# A nanobody against a Nitrosopumilus thioredoxin family protein

A phenylalanine in a surface loop, flanked by valine and methionine, marks this site on a thioredoxin family protein from an unclassified Nitrosopumilus. The binder is a 118-residue nanobody.

Target sequence: MKIQLITSEGCVGCEKIEKMLDEFRIDYELVDVAKNPRILEKFPVFMAPALIKNDEIVFTGVPKREEFLKKLGIDSNLK

Starting nanobody: EVQLVESGGGLVQPGGSLRLSCAASDYGGFGFDGGWYRQAPGKGREFVAAITLFFPMYYADSVKGRFTISRDNSKNTVYLQMNSLRAEDTAVYYCAAESSHSTFEWYWGQGTQVTVSS

Here is the predicted structure of the unmutated complex.
């Protein structure tokens, strides 16, 4: 499973996504669009945050926890 | 719902210029973040240019120095100034935007035809 989190400088929403990824122990790569603008050639990601799973955009912005898990296809074993 | 309306396409001779506009309705955000993509007959979609609030304008190598992207946030409009047009620039040009105002949806215009021919 390949996870890329699209970020920009000062992105508060990105920090929220990072915390959720860390909470579920998901490995991910940070892609700062200003430093890696070629990402736009593959994905029309004009806003941060955006999450790409296996080369497919699965959400933008900051979803609620339940929607985050659903969009990532992670075990939603409800506690 | 955001609606994108492209305009400014047409028929132009090689070396000519066109200015494309992409107006966004109901874009309840902080400035217009988006870009232009194009598709020639029989080819896949190709990135042209992007402009956002968070990083510098970015251009495909094939248009760099000839095309300029800009925006007017008071009108929620993005422009693509195309100079020194060539036959290989012939394509349908699509405006794309992402709305932070509604459920994180991707919006594309219907496209505007640019034809560069003698």
């Amino acid at each position: 499973m390949k996870i890329q989190l699209i970020t920009s400088e000062g992105c508060v929403g990105c920090e929220k996504i990072e915390k959720m990824l860390d909470e579920f122990r998901i490995d991910y790569e940070l892609v700062d669009v200003a430093k890696n603008p070629r990402i736009l050639e593959k994905f029309p990601v004009f806003m941060a945050p955006a999450l790409i799973k296996n080369d497919e955009i699965v959400f933008t912005g900051v979803p609620k926890r339940e929607e985050f898990l659903k969009k990532l296809g992670i075990d939603s074993n409800l506690k | 719902e955001v609606q994108l309306v492209e305009s400014g396409g047409g028929l132009v001779q090689p070396g000519g210029s066109l200015r494309l506009s992409c107006a966004a309705s109901d874009y309840g955000g902080f400035g217009f973040d988006g870009g232009w993509y194009r598709q020639a007959p029989g080819k896949g979609r190709e990135f042209v240019a992007a402009i956002t609030l968070f990083f510098p304008m970015y251009y495909a190598d094939s248009v760099k120095g000839r095309f300029t992207i800009s925006r007017d946030n008071s009108k929620n409009t993005v422009y693509l100034q195309m100079n020194s047009l060539r036959a290989e620039d012939t394509a349908v040009y699509y405006c794309a935007a992402e709305s932070s105002h509604s459920t994180f949806e991707w919006y594309w215009g219907q496209g505007t035809q640019v034809t560069v021919s003698s």

All structures and outcomes here are model predictions, and experiments might show different effects on binding. Numbering is sequential along each chain and follows no antibody scheme. Replacements are always in the binder, and each variant is compared with its parent, the best design so far.

## Variant 1

Q: CDR3 residue S102 has no steady contact with the target. What does S102D do?

A: Predicted affinity is about the same, and the parent stays. D102 also finds no partner, which probably leaves its charge facing solvent.

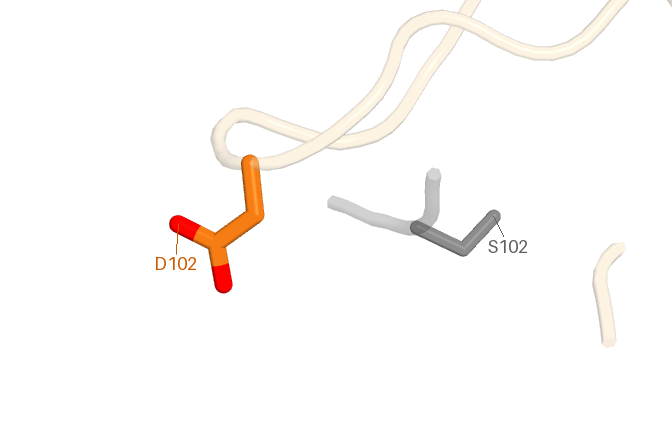
S102D, with no target residue near enough to draw; close-ups show old side chains in gray, new ones in orange and target residues in blue. Throughout, dashed lines are the polar contacts of just the one model drawn; the discussion ignores those that don't recur across predictions.

## Variant 2

Q: P56 in CDR2 makes no lasting target contact. How does P56I fare?

A: Predicted affinity falls, and the variant is dropped. Its pose is uncertain, so contacts offer no explanation. Proline restricts the backbone and may help position the neighboring binder residue F55.

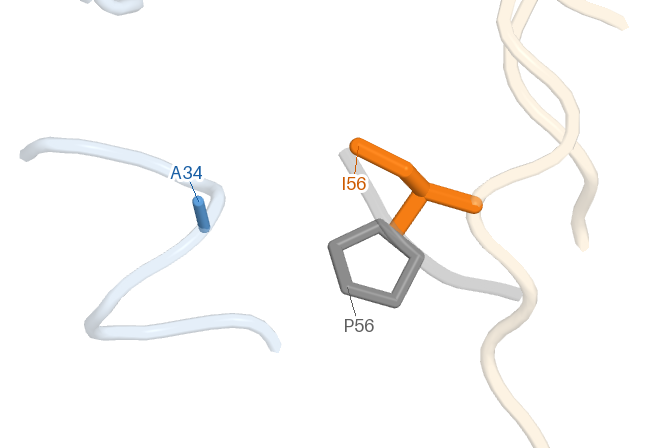
P56I laid onto the parent's pose, with target A34.

## Variant 3

Q: Binder G34 and G35 in CDR1 graze target F46, while A50 in CDR2 packs against it. What follows from G34V/G35W/A50I?

A: This is a poorer predicted binder, with no reliable pose, and it is discarded. Enlarging three small residues may crowd the space for the target's ring, though none can be blamed individually.

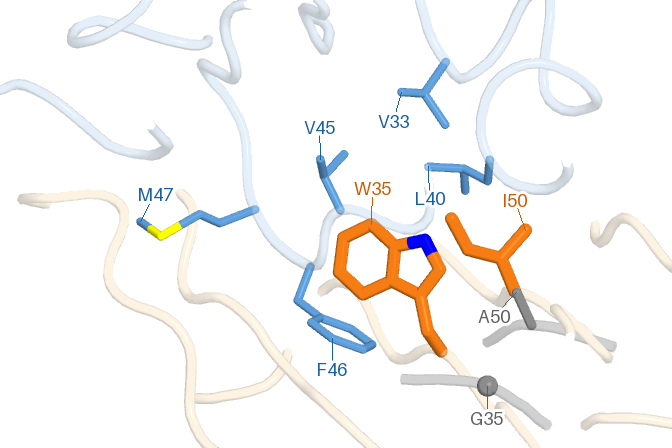
A50I and G35W, with target V33, L40, V45, F46 and M47.

## Variant 4

Q: Binder A50 rests on target F46, F54 lies against target S8, and S100 brushes target M47. What about A50R/F54H/S100D?

A: The calculation disfavors it and cannot place it confidently, so the parent stands. A long, charged arginine may suit the nonpolar spot beside target F46 poorly, but the other replacements could contribute.

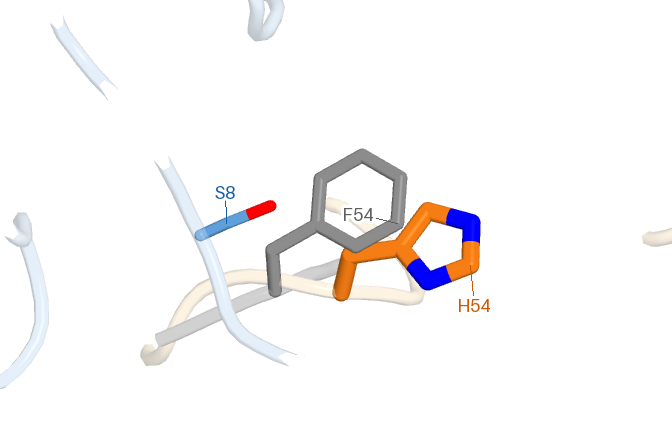
F54H, with target S8.

## Variant 5

Q: Binder G35 grazes target F46, and P56 has no steady partner. E98 in CDR3 packs against target M47 and T60, hydrogen bonding to the former's backbone and to the latter. How does G35M/P56A/E98D compare?

A: The set is computed to be unfavorable and is not kept. With no dependable pose, reasons are tentative: aspartate has less reach, methionine adds bulk, and the proline is again lost.

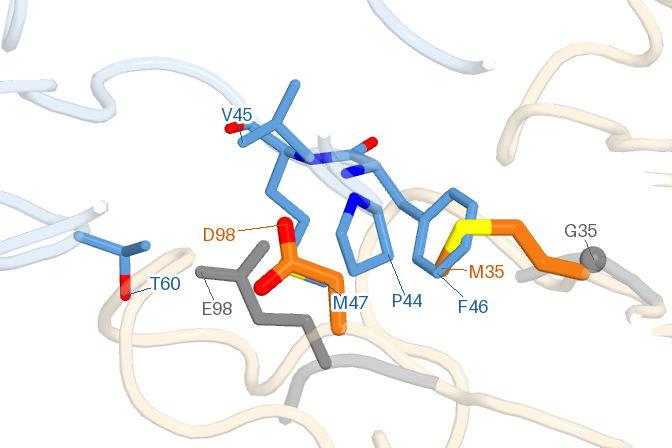
E98D and G35M laid onto the parent's pose, with target P44, V45, F46, M47 and T60.

## Variant 6

Q: Binder A50 packs against target F46, A97 just reaches it, and F55 covers target V33, A34 and L40. What does A50R/F55M/A97S do?

A: Predicted affinity falls, the pose is unresolved, and the parent remains. A50R recurs from variant 4, which makes it a suspect, although flexible methionine may also cover the hydrophobic patch less well than a ring.

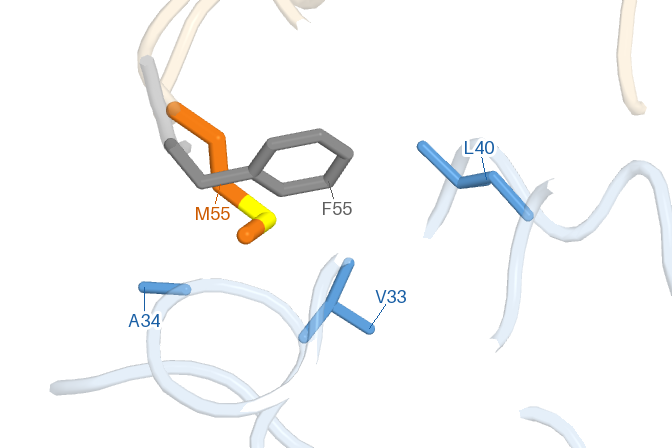
F55M laid onto the parent's pose, with target V33, A34 and L40.

## Variant 7

Q: Y27 in CDR1 makes glancing contact with target M47. What is the effect of Y27N?

A: The calculation is essentially indifferent, so the parent is retained. N27 has no steady contact, suggesting that the tyrosine's touch contributes little.

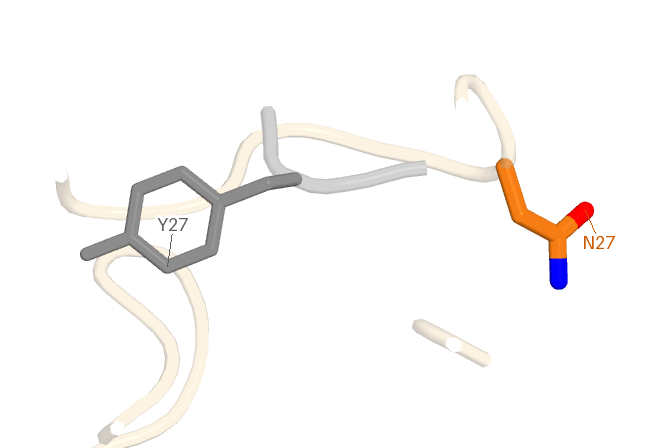
Y27N, with no target residue close enough to draw.

## Variant 8

Q: Binder G29 has no steady contact. Y58 in CDR2 lies against target P37, R38 and E41 and hydrogen bonds to E41, while W106 in CDR3 spans target P44, V45, I57 and T60. How does G29V/Y58V/W106T fare?

A: Predicted affinity rises, and this becomes the parent. The pose shifts: binder V58 packs against target V33 and P37, T106 hydrogen bonds to the backbone of target P44, and V29 stays free.

In the framework, binder Y37 gains packing against target L40, while binder F47 meets target P37 and hydrogen bonds through its backbone to target E41. Binder F54 leaves target S8, F55 leaves target A34, and E98 loses its bond to the target M47 backbone. Trimming two large aromatics may let the framework settle closer, but their effects are not separated.

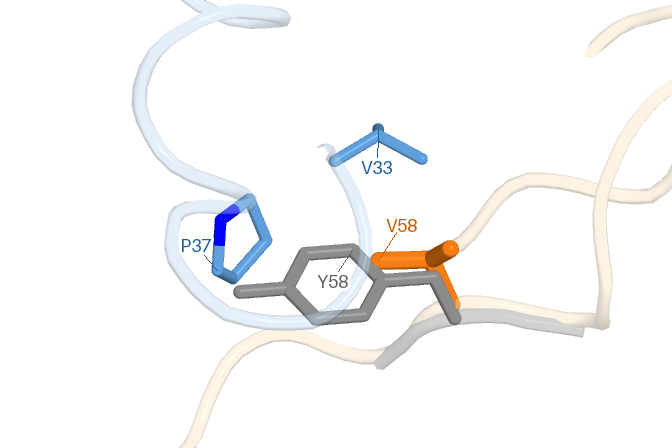
Y58V, with the old binder laid onto the new pose and target V33 and P37 drawn.

## Variant 9

Q: L53 in CDR2 has no regular target partner. What comes of L53R?

A: The calculation favors it, and it is carried forward. R53 makes no steady contact either, so the interface does not explain the gain. Arginine may simply suit an exposed position better than leucine.

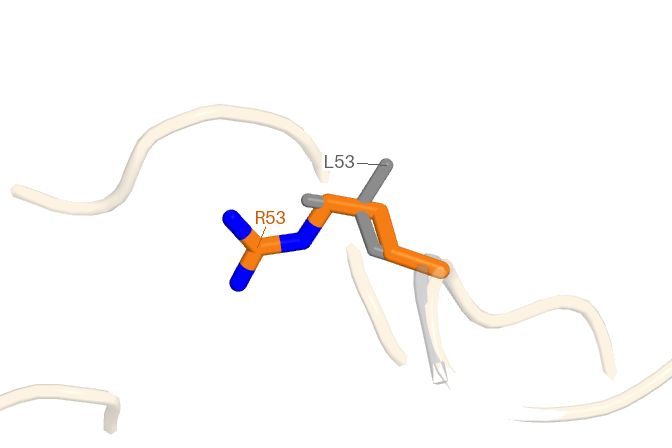
L53R, with no target residue within drawing range.

## Variant 10

Q: In CDR3, S100 now has no steady contact, F104 lies along target I57, V58 and F59, and T106 bonds to the backbone of target P44. What does S100E/F104I/T106I do?

A: It is a better predicted binder and becomes the parent. Binder I104 keeps target I57 and F59, I106 trades the hydrogen bond for packing against target P44 and F46, and E100 remains free. The unchanged binder T103 now packs against target M47 and T60 and hydrogen bonds to T60. Compact hydrophobic side chains plausibly seat CDR3 better, though the credit belongs to the set.

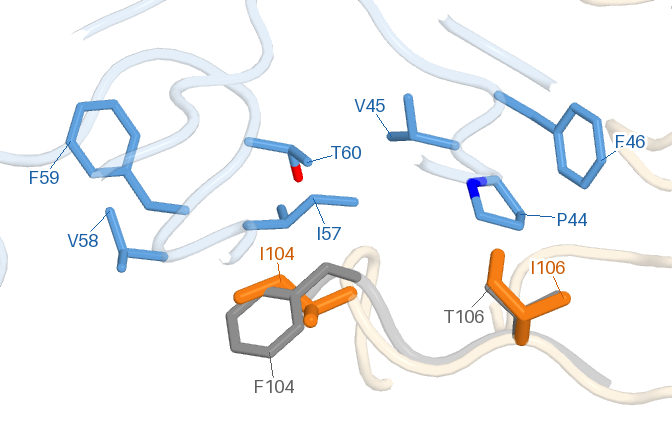
F104I and T106I, with target P44, V45, F46 and I57 through T60.

## Variant 11

Q: Binder D33 and A97 skim target F46, and binder Y59 skims target P37. How does D33V/Y59V/A97M compare?

A: It is computed to be unfavorable and is set aside. Binder V33 packs against target F46, V59 still only grazes target P37, and M97 has no steady contact. Binder F55 gains target S8 but loses L40, and E98 loses target F46. The added packing may not repay these losses.

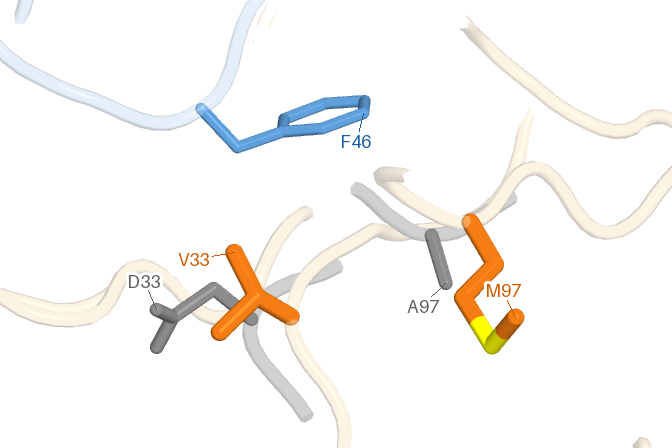
D33V and A97M, with target F46.

## Variant 12

Q: Binder G34 grazes target F46, T103 contacts target M47 and bonds to T60, and I106 packs against target P44 and F46. What follows from G34V/T103E/I106T?

A: Predicted affinity falls, leaving the parent in place. Binder T106 regains its bond to the target P44 backbone, but V34 and E103 have no steady contacts, and A50 loses target F46. The restored bond probably cannot offset the lost packing and the lost bond to target T60.

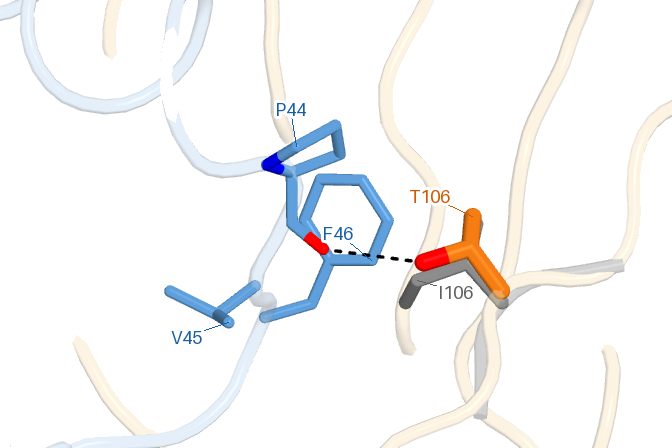
I106T, with target P44, V45 and F46.

## Variant 13

Q: Binder G35 lightly touches target F46, T103 engages target M47 and T60, and I104 rests on target I57 and F59. What about G35P/T103L/I104N?

A: The calculation strongly disfavors it, and it is dropped. Binder P35 packs against target F46, L103 moves to target I57 and F59, and N104 touches target I57 and bonds to its backbone. Elsewhere, binder Y37, A50 and F55 lose target P44, F46 and V33, respectively. The new contacts seem to come at the expense of the central fit.

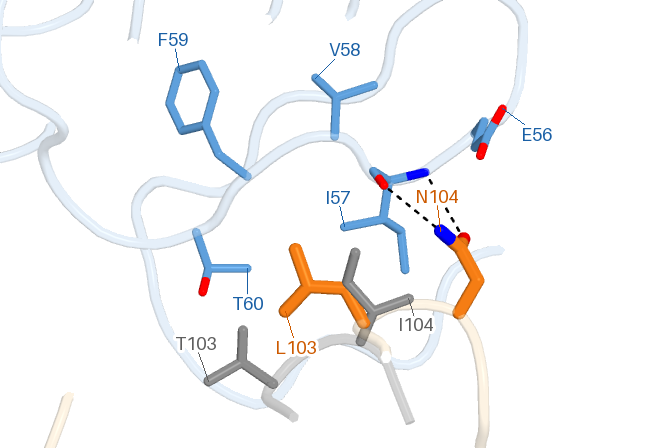
T103L and I104N, with the old binder laid onto the new pose and target E56 through T60 drawn.

## Variant 14

Q: Binder G35 again borders target F46, with T103 on target M47 and T60 and I104 on target I57 and F59. How does G35R/T103G/I104S fare?

A: Predicted affinity falls sharply, no trustworthy pose emerges, and the parent stays. Glycine and serine offer little surface to the target's strand, while arginine may crowd target F46.

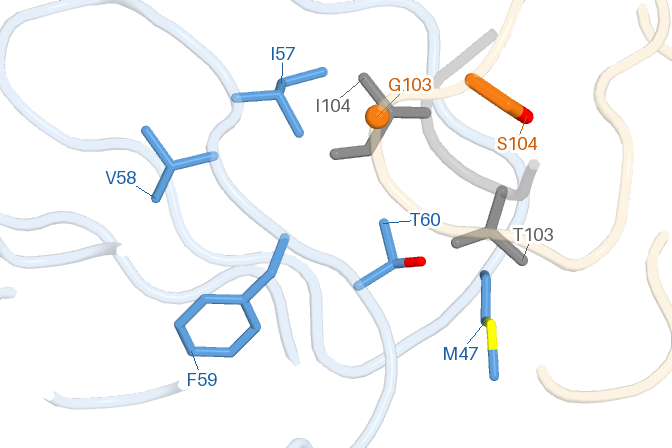
T103G and I104S laid onto the parent's pose, with target M47 and I57 through T60.

## Variant 15

Q: Binder A96 and E98 both pack against target F46, and I104 against target I57 and F59. What does A96W/E98A/I104L do?

A: This is a much poorer predicted binder, with an uncertain pose, and it is not kept. Tryptophan may occupy the room that target F46 needs, although the shortened glutamate and reshaped hydrophobe could also matter.

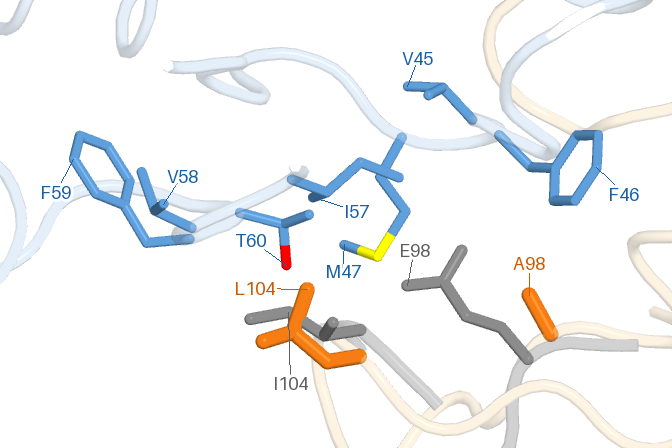
I104L and E98A, with target V45, F46, M47 and I57 through T60.

## Variant 16

Q: G31 in CDR1 has no steady target contact. What is the effect of G31D?

A: Predicted affinity hardly changes, and the parent is retained. D31 finds no partner. Binder T52 gains a hydrogen bond to the backbone of target F46, without evident benefit.

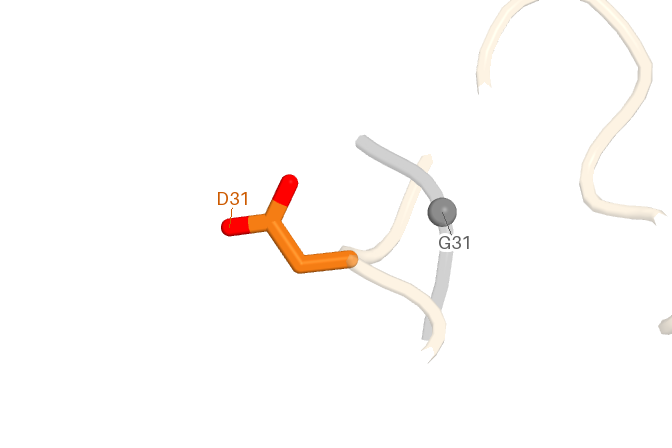
G31D, with no target residue near enough to show.

## The best design

Variant 10 is the best overall, carrying G29V/L53R/Y58V/S100E/F104I/W106I relative to the start. It is a far better predicted binder, though its modelled interface is only moderately confident.

Final sequence: EVQLVESGGGLVQPGGSLRLSCAASDYGVFGFDGGWYRQAPGKGREFVAAITRFFPMVYADSVKGRFTISRDNSKNTVYLQMNSLRAEDTAVYYCAAESEHSTIEIYWGQGTQVTVSS

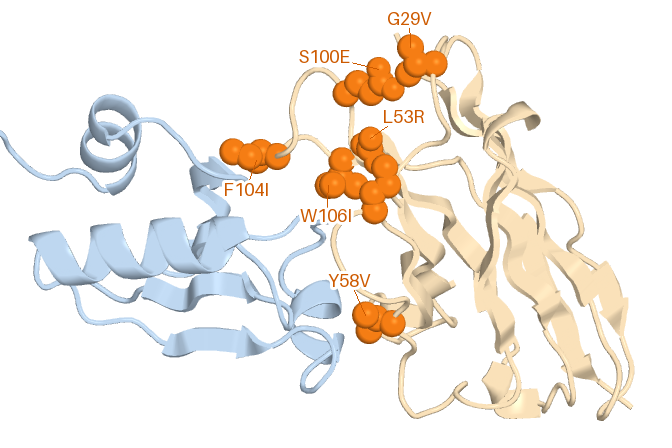
The final complex, with the target pale blue, the binder pale orange and the side chains that differ from the start as orange spheres.

## What this target wants

The predictions favor a largely hydrophobic cradle for target F46, formed by binder Y37, A50, T52, F55, A96, E98 and I106. Positions 34, 35, 50 and 96 appear best kept small: every variant enlarging them is disfavored, though always alongside other replacements.

Binder aromatics cover the surroundings, with Y37 and F47 on target L40, F47 also on target P37 and E41, F54 and F55 on target M47, and W108 on target P44. The favored combinations put compact, branched hydrophobes at binder 58, 104 and 106, facing target V33, the I57 and F59 strand, and P44 and F46, respectively. They keep threonine at binder 103 to hydrogen bond with target T60. Away from the contacts, R53 is favored and P56 seems worth preserving.

The predictions argue against crowding target F46, making binder 104 small or polar, and trading established packing for an isolated hydrogen bond.